Side-chain swaps in a nanobody against a DUF6916 protein

The starting design is a 119-residue nanobody (VHH), modelled against a DUF6916 domain-containing protein from Acidobacteriota. All structures and effects described here are computed, with each outcome read from the predicted interface rather than measured. Numbering runs sequentially along each chain, without an antibody scheme.

Target sequence: MLDTLNYEELAAQVNTKFLVTEMADPFELELIEATERRITPSQEVFSLIFLGPKDLLLPQRMYQLAHARLGDGVLFLVPIEHSETGVKYEAAFNRLINPADFKRD

Starting nanobody: QVQLVESGGGLVQPGGSLRLSCAASGSIERLLVVGWYRQAPGEQRESVASMNRYGGIAYADSVKGRFTISRDNAKNTVALQMNSLKPEDTAVYYCHAYDVRRGEIENYWGQGTQVTVSS

Structure prediction before any mutation:
């Protein structure tokens, strides 16, 4: 499941392509960045940035994606930039950290 | 390799029904998207209905409420139930699917089955 993979697994696939499988024809997004992971006392936070075609804007919502190595999953995509090179989308991850991990005395 | 074979086409009167079936030679469960396209003479091929591996379904606006796509993993088939048929539904209907193998998209097409809606 894409949404349950750890940061390292996702970041290793920067510069690879994901498919939006909600369309009859293949629709490709390229993972172009995994942002620097930030750890707070209760959360792990990072984003994946995808680049898609300039000629079709995906509205903000959940999308079913597939990746040849990582498998399938649903990610919430937000368009954040539209330029001549394409449309950028953000999938933000905000994950709870196990409370037991912060008790280091 | 996946081979797709359509059946169930034919001649039907307006308002009638037909059920198309697509048999796959490989496991249909491994395909990312399966579905149906159609092409009338002199027209571009258009998507009619599709279903992804997660169960997401999409229909062309012109067929919503009249057509239903379904999948039978045990029989390794995809079906298109076509109700309330209109003359404008006349076309060759193609089964289509794709998956990803070794990082490359692989598309599979059937040979097509003719549907004719005429009085």
């Amino acid at each position: 499941m894409l949404d349950t993979l750890n940061y390292e697994e996702l970041a290793a696939q920067v510069n690879t392509k994901f498919l939006v499988t909600e369309m009859a024809d293949p629709f490709e997004l390229e993972l172009i960045e995994a942002t620097e992971r930030r750890i707070t006392p209760s959360q792990e936070v990072f984003s994946l940035i995808f680049l898609g075609p300039k000629d079709l804007l995906l509205p903000q919502r959940m999308y079913q994606l597939a990746h040849a190595r990582l498998g399938d999953g649903v990610l919430f995509l937000v368009p954040i930039e539209h330029s001549e090179t394409g449309v950028k989308y953000e999938a933000a991850f905000n994950r709870l950290i196990n409370p037991a991990d912060f008790k280091r005395d | 390799q996946v081979q797709l074979v359509e059946s169930g086409g034919g001649l039907v009167q307006p308002g009638g029904s037909l059920r198309l079936s697509c048999a796959a030679s490989g496991s249909i469960e491994r395909l990312l998207v399966v579905g149906w396209y159609r092409q009338a003479p002199g027209e571009q091929r258009e998507s009619v209905a599709s279903m992804n591996r997660y169960g997401g379904i999409a229909y062309a606006d012109s067929v919503k409420g009249r057509f239903t796509i379904s999948r039978d993993n045990a029989k390794n088939t995809v079906a298109l139930q076509m109700n309330s048929l209109k003359p404008e539904d006349t076309a060759v209907y193609y089964c289509h699917a794709y998956d990803v193998r070794r990082g490359e998209i692989e598309n599979y097409w059937g040979q097509g089955t003719q549907v004719t809606v005429s009085s």

The nanobody sits over the target's Thr21 to Pro26 loop and the neighboring strands. In CDR1, Leu32 and Val33 touch the target's Thr21. In CDR2, Asn52 hydrogen-bonds to that threonine's backbone, Arg53 forms a salt bridge with the target's Asp72, and Tyr54 rests on its Gln64. Framework Tyr37 hydrogen-bonds to the target's Asp25, while Tyr98, Val100 and Ile105 of CDR3 cover its Leu19 and Pro26 between them. Each step swaps nanobody residues in the parent, the best design so far, and is judged against it.

The first step is R102D, at a CDR3 arginine with no stable target contact. Predicted affinity is essentially unchanged, so the parent stays. The aspartate makes no contact either, which probably explains why reversing the charge matters so little.

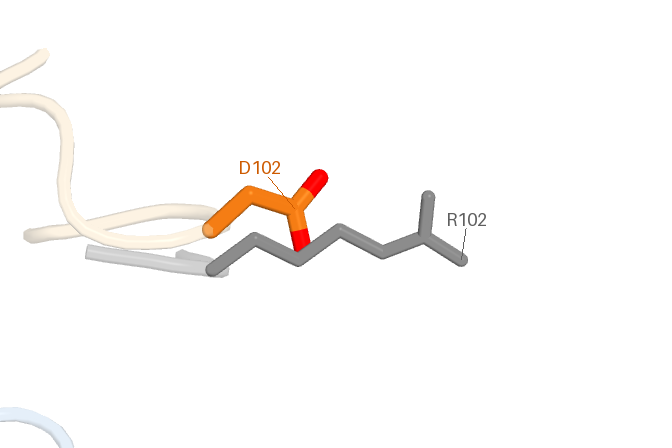
R102D, with no target residue near enough to draw; close-ups show the old side chain in gray, the new in orange and target residues in blue. In every panel, a dashed line is a polar contact in that particular model; a bond that most other predictions lack is treated as absent in the text.

I105Y replaces a CDR3 isoleucine lying against the target's Leu19, Pro26 and Glu28. The result is a large predicted loss, and the variant cannot be placed with confidence. A long, rigid ring may not fit where the compact aliphatic side chain does.

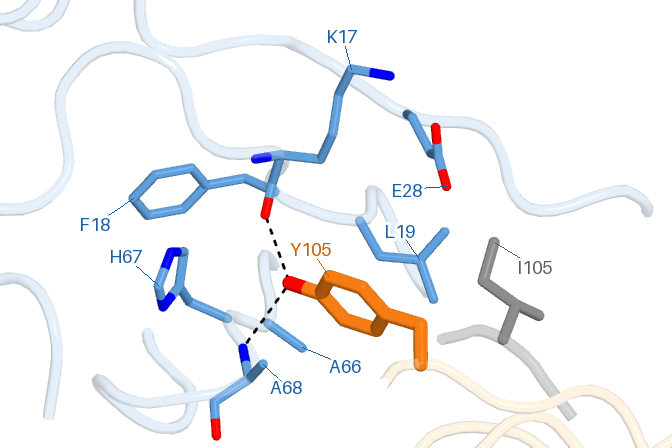
I105Y near the target's Phe18, Leu19 and Glu28.

Y98F removes the hydroxyl from a CDR3 tyrosine that lies on the target's Asp25 and Pro26 and hydrogen-bonds to its Met23 backbone. Predicted affinity falls sharply, and no reliable pose emerges. Since the ring remains, the hydroxyl appears to matter, perhaps as a partner for the loop's exposed backbone.

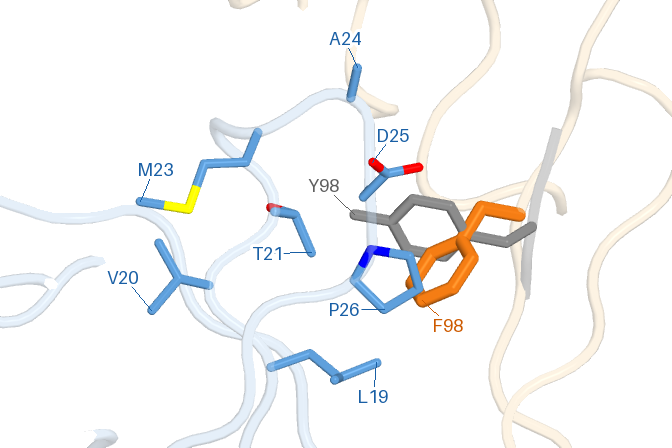
Y98F overlaid on the parent's pose, beside the target's Met23, Asp25 and Pro26.

V33Y/Y98H changes that tyrosine along with CDR1 Val33, which touches the target's Thr21. The pair is predicted to diminish binding greatly, leaving the pose uncertain. Histidine may lack the tyrosine's reach and the new ring at 33 may crowd the loop, but the effects cannot be separated.

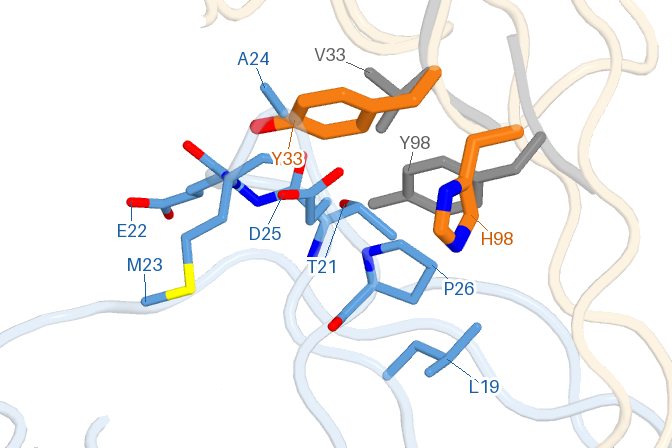
V33Y/Y98H overlaid on the parent's pose, near the target's Thr21, Met23 and Pro26.

I57R alters a CDR2 residue with no lasting hold on the target. Predicted affinity holds about level, and the parent is retained. The arginine finds no partner. Tyr98 loses its bond to the target's Met23 backbone, so that particular bond seems dispensable, whatever else the hydroxyl contributes.

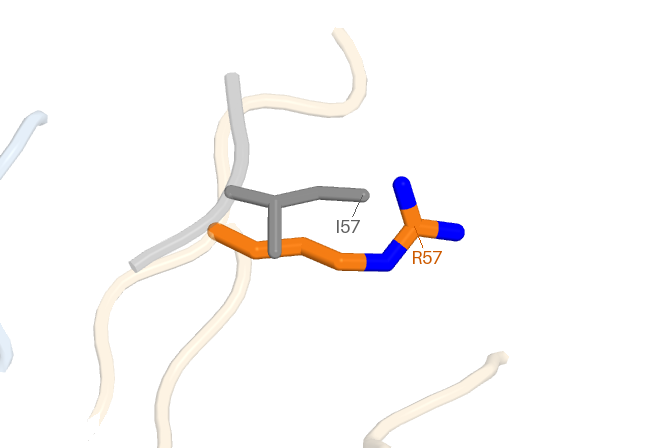
I57R, with no target residue close enough to show.

Next door, G56I adds a side chain to a CDR2 glycine that makes no steady contact. This brings a predicted gain and becomes the parent. Ile56 rests against the target's Glu22, and Asn52 adds a hydrogen bond to its Thr21, although Tyr98 again lets go of the Met23 backbone. The isoleucine probably covers unused surface and may steady CDR2.

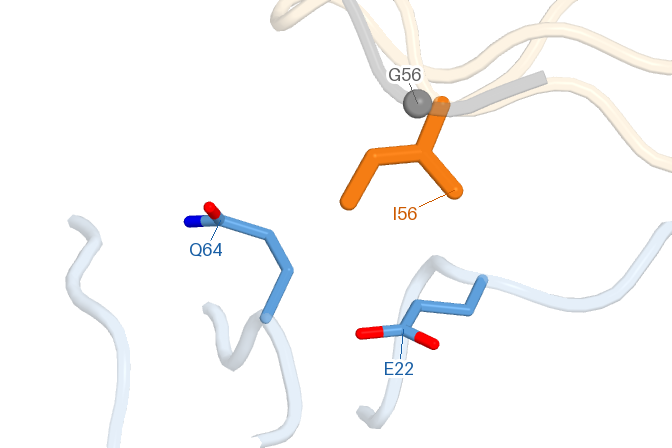
G56I beside the target's Glu22 and Gln64.

N52R/Y54I swaps two CDR2 residues: Asn52, bonded to the side chain and backbone of the target's Thr21, and Tyr54, which in this parent touches its Gln64 and bonds to its Asp72. Predicted affinity falls steeply, with no dependable pose. Arginine is plausibly too long for the asparagine's place, though the swap at 54 may contribute.

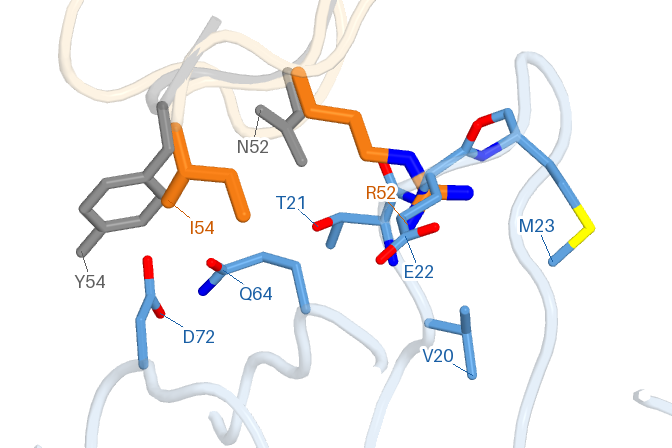
N52R/Y54I overlaid on the parent's pose, near the target's Thr21, Gln64 and Asp72.

N52T/R53F/Y98W/G103Q changes the asparagine on the target's Thr21, the arginine paired with its Asp72, the tyrosine over its Asp25 and Pro26, and a CDR3 glycine that grazes its Ala68. A large predicted loss follows, and the binder's placement is unresolved. With several polar contacts disturbed at once, no single swap can be blamed.

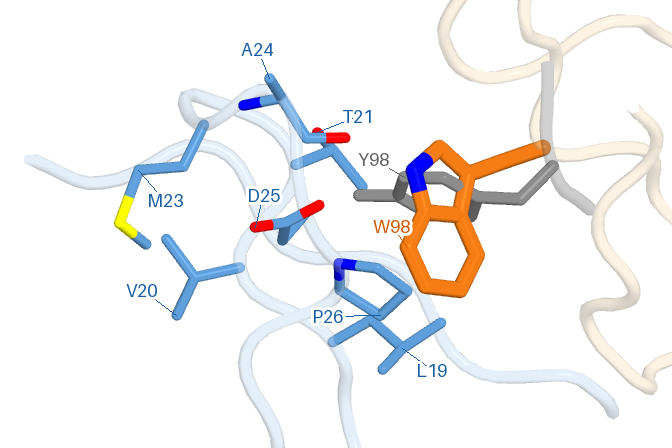
Y98W overlaid on the parent's pose, with the target's Met23, Asp25 and Pro26.

In V33A/I56G/G103D/E106V, the old residues are Val33 on the target's Thr21, Ile56 on its Glu22, Gly103 at the edge of its Ala68, and Glu106, which has no regular contact. The set is predicted to diminish binding severely and yields no trustworthy pose. Trimming positions 33 and 56 likely removes packing, but the start had a defined pose with Gly56, so that reversal is probably only part of the cause.

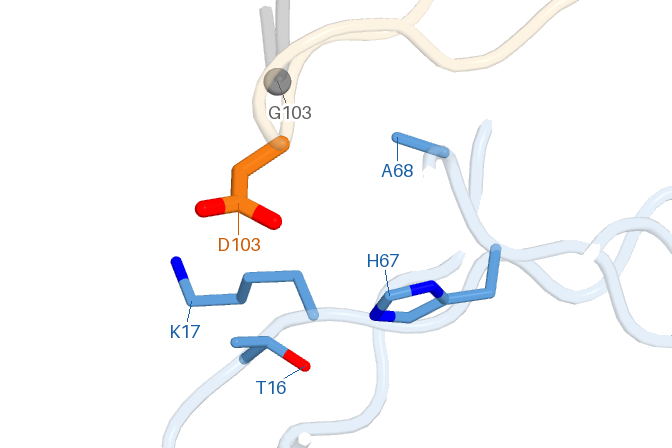
G103D near the target's Lys17, His67 and Ala68.

I28V/R30S/L31M/Y54L combines three CDR1 positions that do not engage the target with the tyrosine on its Gln64 and Asp72. Predicted affinity rises sharply, and all four swaps are carried forward. Leu54 touches the same two residues without the hydrogen bond, and the new CDR1 side chains still make no steady contact.

The pose shifts, however. The nanobody's Leu32 reaches the target's Leu19, Val33 its Pro26, and Tyr37 lies against its Asp25. In exchange, Asn52 gives up its bond to the Thr21 backbone, Tyr98 leaves Asp25 and Val100 leaves Leu19. A smaller residue at 54 or a reshaped CDR1 may let the binder seat better, but no swap is isolated.

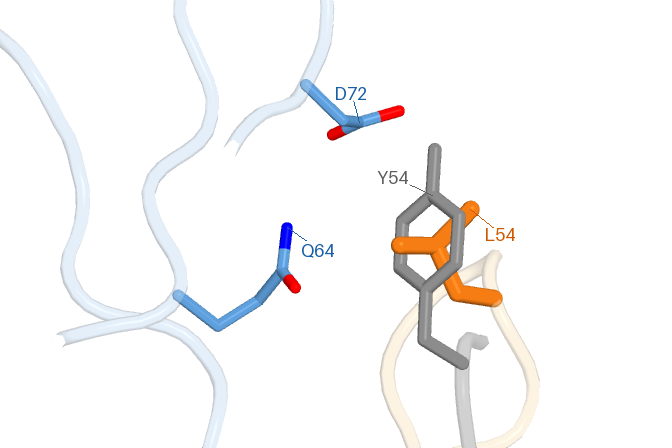
Y54L with the target's Gln64 and Asp72.

N52H acts alone on the asparagine, which still touches and hydrogen-bonds to the target's Thr21. The predicted loss is large, and no convincing pose is found. Histidine can form hydrogen bonds too, so the site seems to need the amide's particular size and geometry.

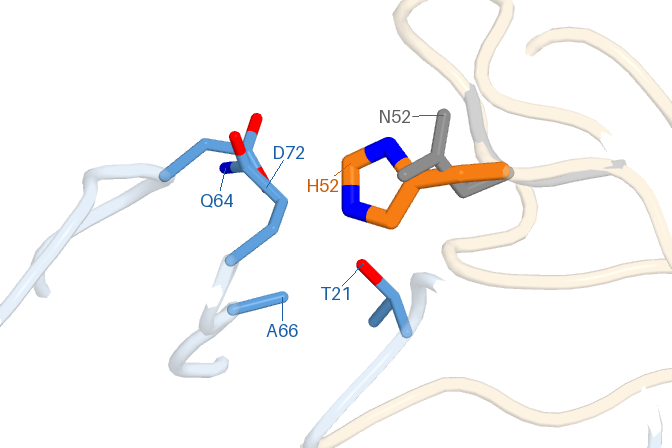
N52H overlaid on the parent's pose, near the target's Thr21, Gln64 and Ala66.

S50D/N52S pairs a swap of that asparagine with one at CDR2 Ser50, which touches the target's Ala24 and bonds to its Met23 backbone. Here predicted affinity falls a long way. Asp50 keeps the Ala24 contact without the bond, and Ser52 bonds to the target's Gln64 instead of Thr21. The pose moves: Tyr98 regains the Met23 backbone, but Val33 comes off the target's Pro26. Losing both CDR2 bonds to the loop is a likely cause, and a carboxylate may suit this acidic stretch poorly.

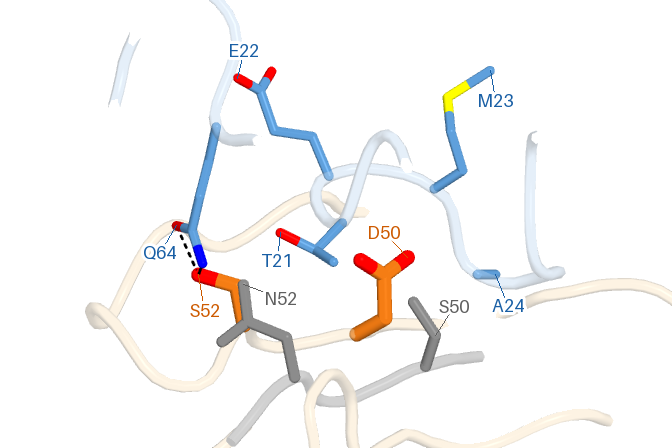
S50D/N52S with the target's Thr21, Met23, Ala24 and Gln64.

Y98M/R102S changes the non-contacting Arg102 together with Tyr98, which now lies on the target's Leu19 and Pro26 and bonds to the Pro26 backbone. The outcome is a heavy predicted loss. Met98 touches the same residues but cannot make that bond, and Ser102 stays clear of the target. As position 102 tolerated an earlier swap, the missing tyrosine is the likelier cause.

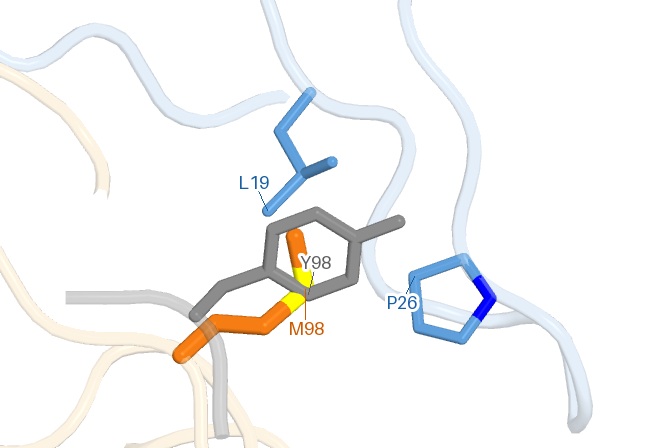
Y98M against the target's Leu19 and Pro26.

N52M puts a nonpolar side chain in place of the asparagine bonded to the target's Thr21. It is predicted to diminish binding substantially. Met52 touches the target's Thr21 and Glu22 without a hydrogen bond. Around it, Ile56 leaves Glu22, Tyr98 loses its bond to Pro26, and Ser50 switches from the Met23 backbone to that of Ala24. The longer side chain appears to unsettle its neighbors as well as forfeiting the amide's bond.

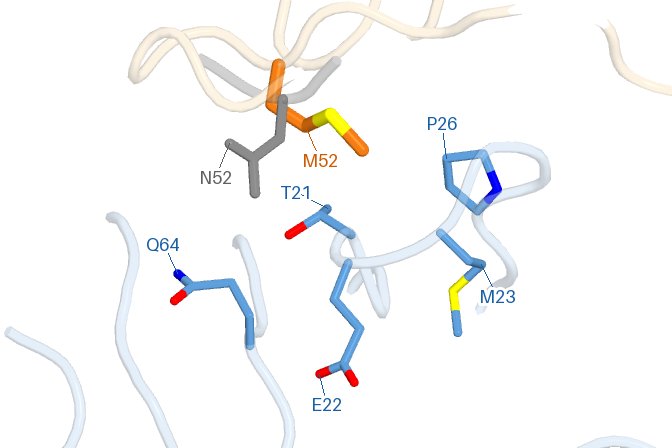
N52M beside the target's Thr21, Glu22 and Met23.

I56Y/A58R/Y59I/E104V replaces Ile56, on the target's Glu22 and Gln64, and Ala58, on its Met23 and Ala24, plus Tyr59 and Glu104, which only brush its Ala24 and Ala68 respectively. Predicted affinity falls far below the parent's, and the pose is undetermined. Extra bulk at 56 and 58 could push CDR2 off the loop, though neither swap is tested alone.

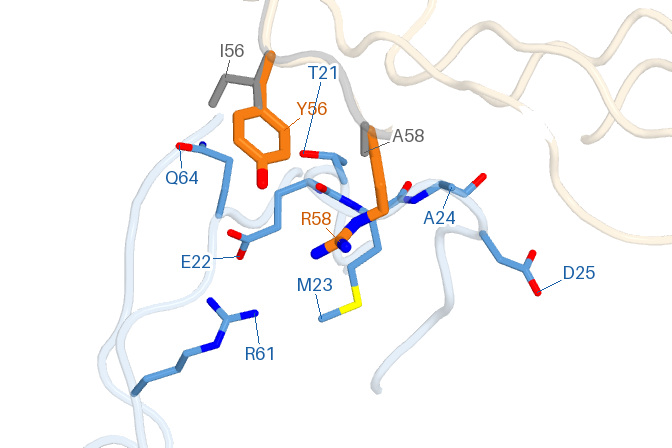
I56Y/A58R overlaid on the parent's pose, near the target's Glu22, Met23, Ala24 and Gln64.

G103W enlarges the CDR3 glycine that skims the target's Ala68 and Arg69. It gives a large predicted loss. The tryptophan does lie against the target's His67, Ala68 and Arg69, so the contacts do not explain the result. CDR3 may depend on glycine's backbone freedom here.

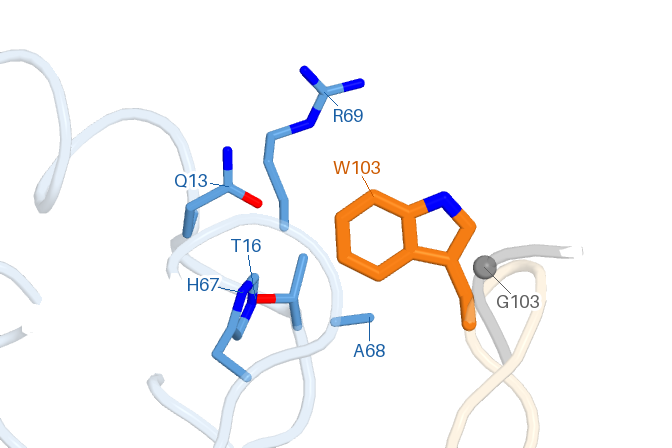
G103W near the target's His67, Ala68 and Arg69, with the parent overlaid on the new pose.

L54Q/E106A swaps the leucine on the target's Gln64 and Asp72, and the CDR3 glutamate that has no steady partner. The pair is predicted to boost binding, and both swaps enter the parent. Gln54 stays against Gln64 and hydrogen-bonds to Asp72, while Ala106 makes no contact. Glutamine plausibly restores the bond tyrosine once made with less bulk, although removing a negative charge against an acidic target could also help.

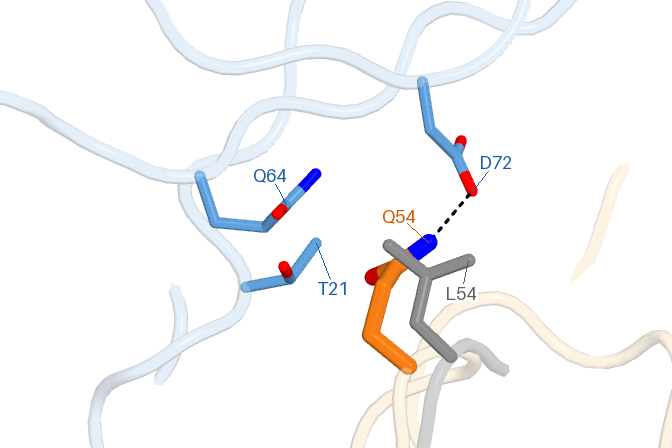
L54Q with the target's Thr21, Gln64 and Asp72.

R101S shortens a CDR3 arginine that does not settle on the target. There is no appreciable predicted change, and the swap is not kept. Serine makes no contact either, suggesting that this side chain lies outside the interface.

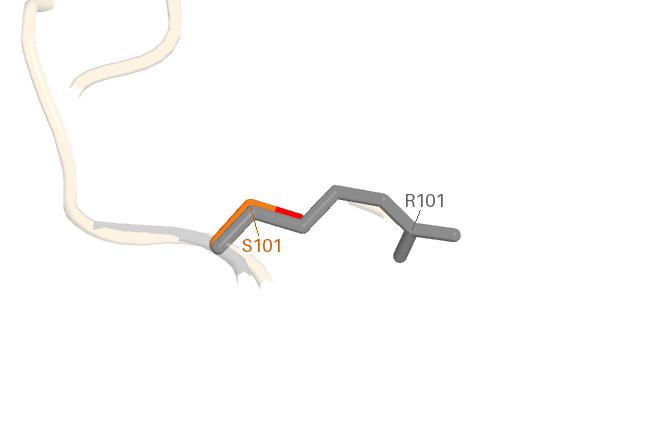
R101S, with no target residue within drawing range.

The best design overall carries I28V/R30S/L31M/Y54Q/G56I/E106A. Its interface is confidently modelled, and it shows a large predicted gain over the start.

Final nanobody: QVQLVESGGGLVQPGGSLRLSCAASGSVESMLVVGWYRQAPGEQRESVASMNRQGIIAYADSVKGRFTISRDNAKNTVALQMNSLKPEDTAVYYCHAYDVRRGEIANYWGQGTQVTVSS

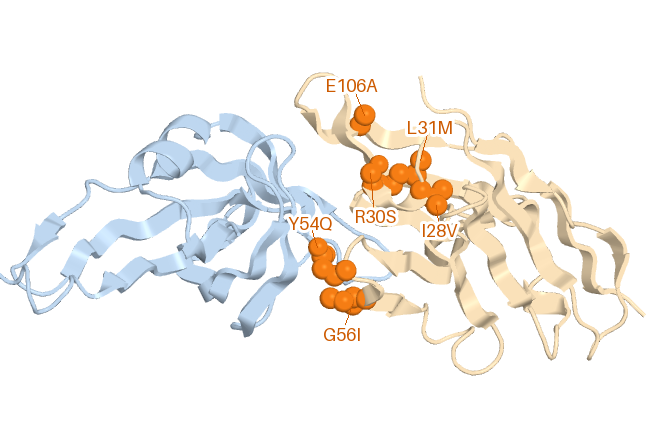
The final complex, with the target in pale blue, the nanobody in pale orange and side chains that differ from the start as orange spheres.

On this target, the predictions favor a close fit along the Thr21 to Pro26 loop, held by well-placed hydrogen bonds. The best-supported nanobody residues are Asn52, bonded to the target's Thr21, and Tyr98, which covers its Leu19 and Pro26 and bonds to the loop backbone. Every variant replacing either brings a large predicted loss. Small residues at 50 and 58 lie against the target's Met23 and Ala24, and Tyr37 bonds to its Asp25, though none of these is tested singly.

Beside the loop, the predictions favor isoleucine at 56 over the target's Glu22 and Gln64, and designs with Arg53 and a slim hydrogen-bond donor such as Gln54 facing its Asp72. Compact aliphatic residues at 32, 33 and 105 cover the target's Phe18, Leu19, Thr21, Pro26 and Ala66 between them. Positions 57, 101 and 102 tolerate the charge changes tried. The predictions disfavor large aromatics at 103 and 105, and trading the polar groups at 52 or 98 for packing alone.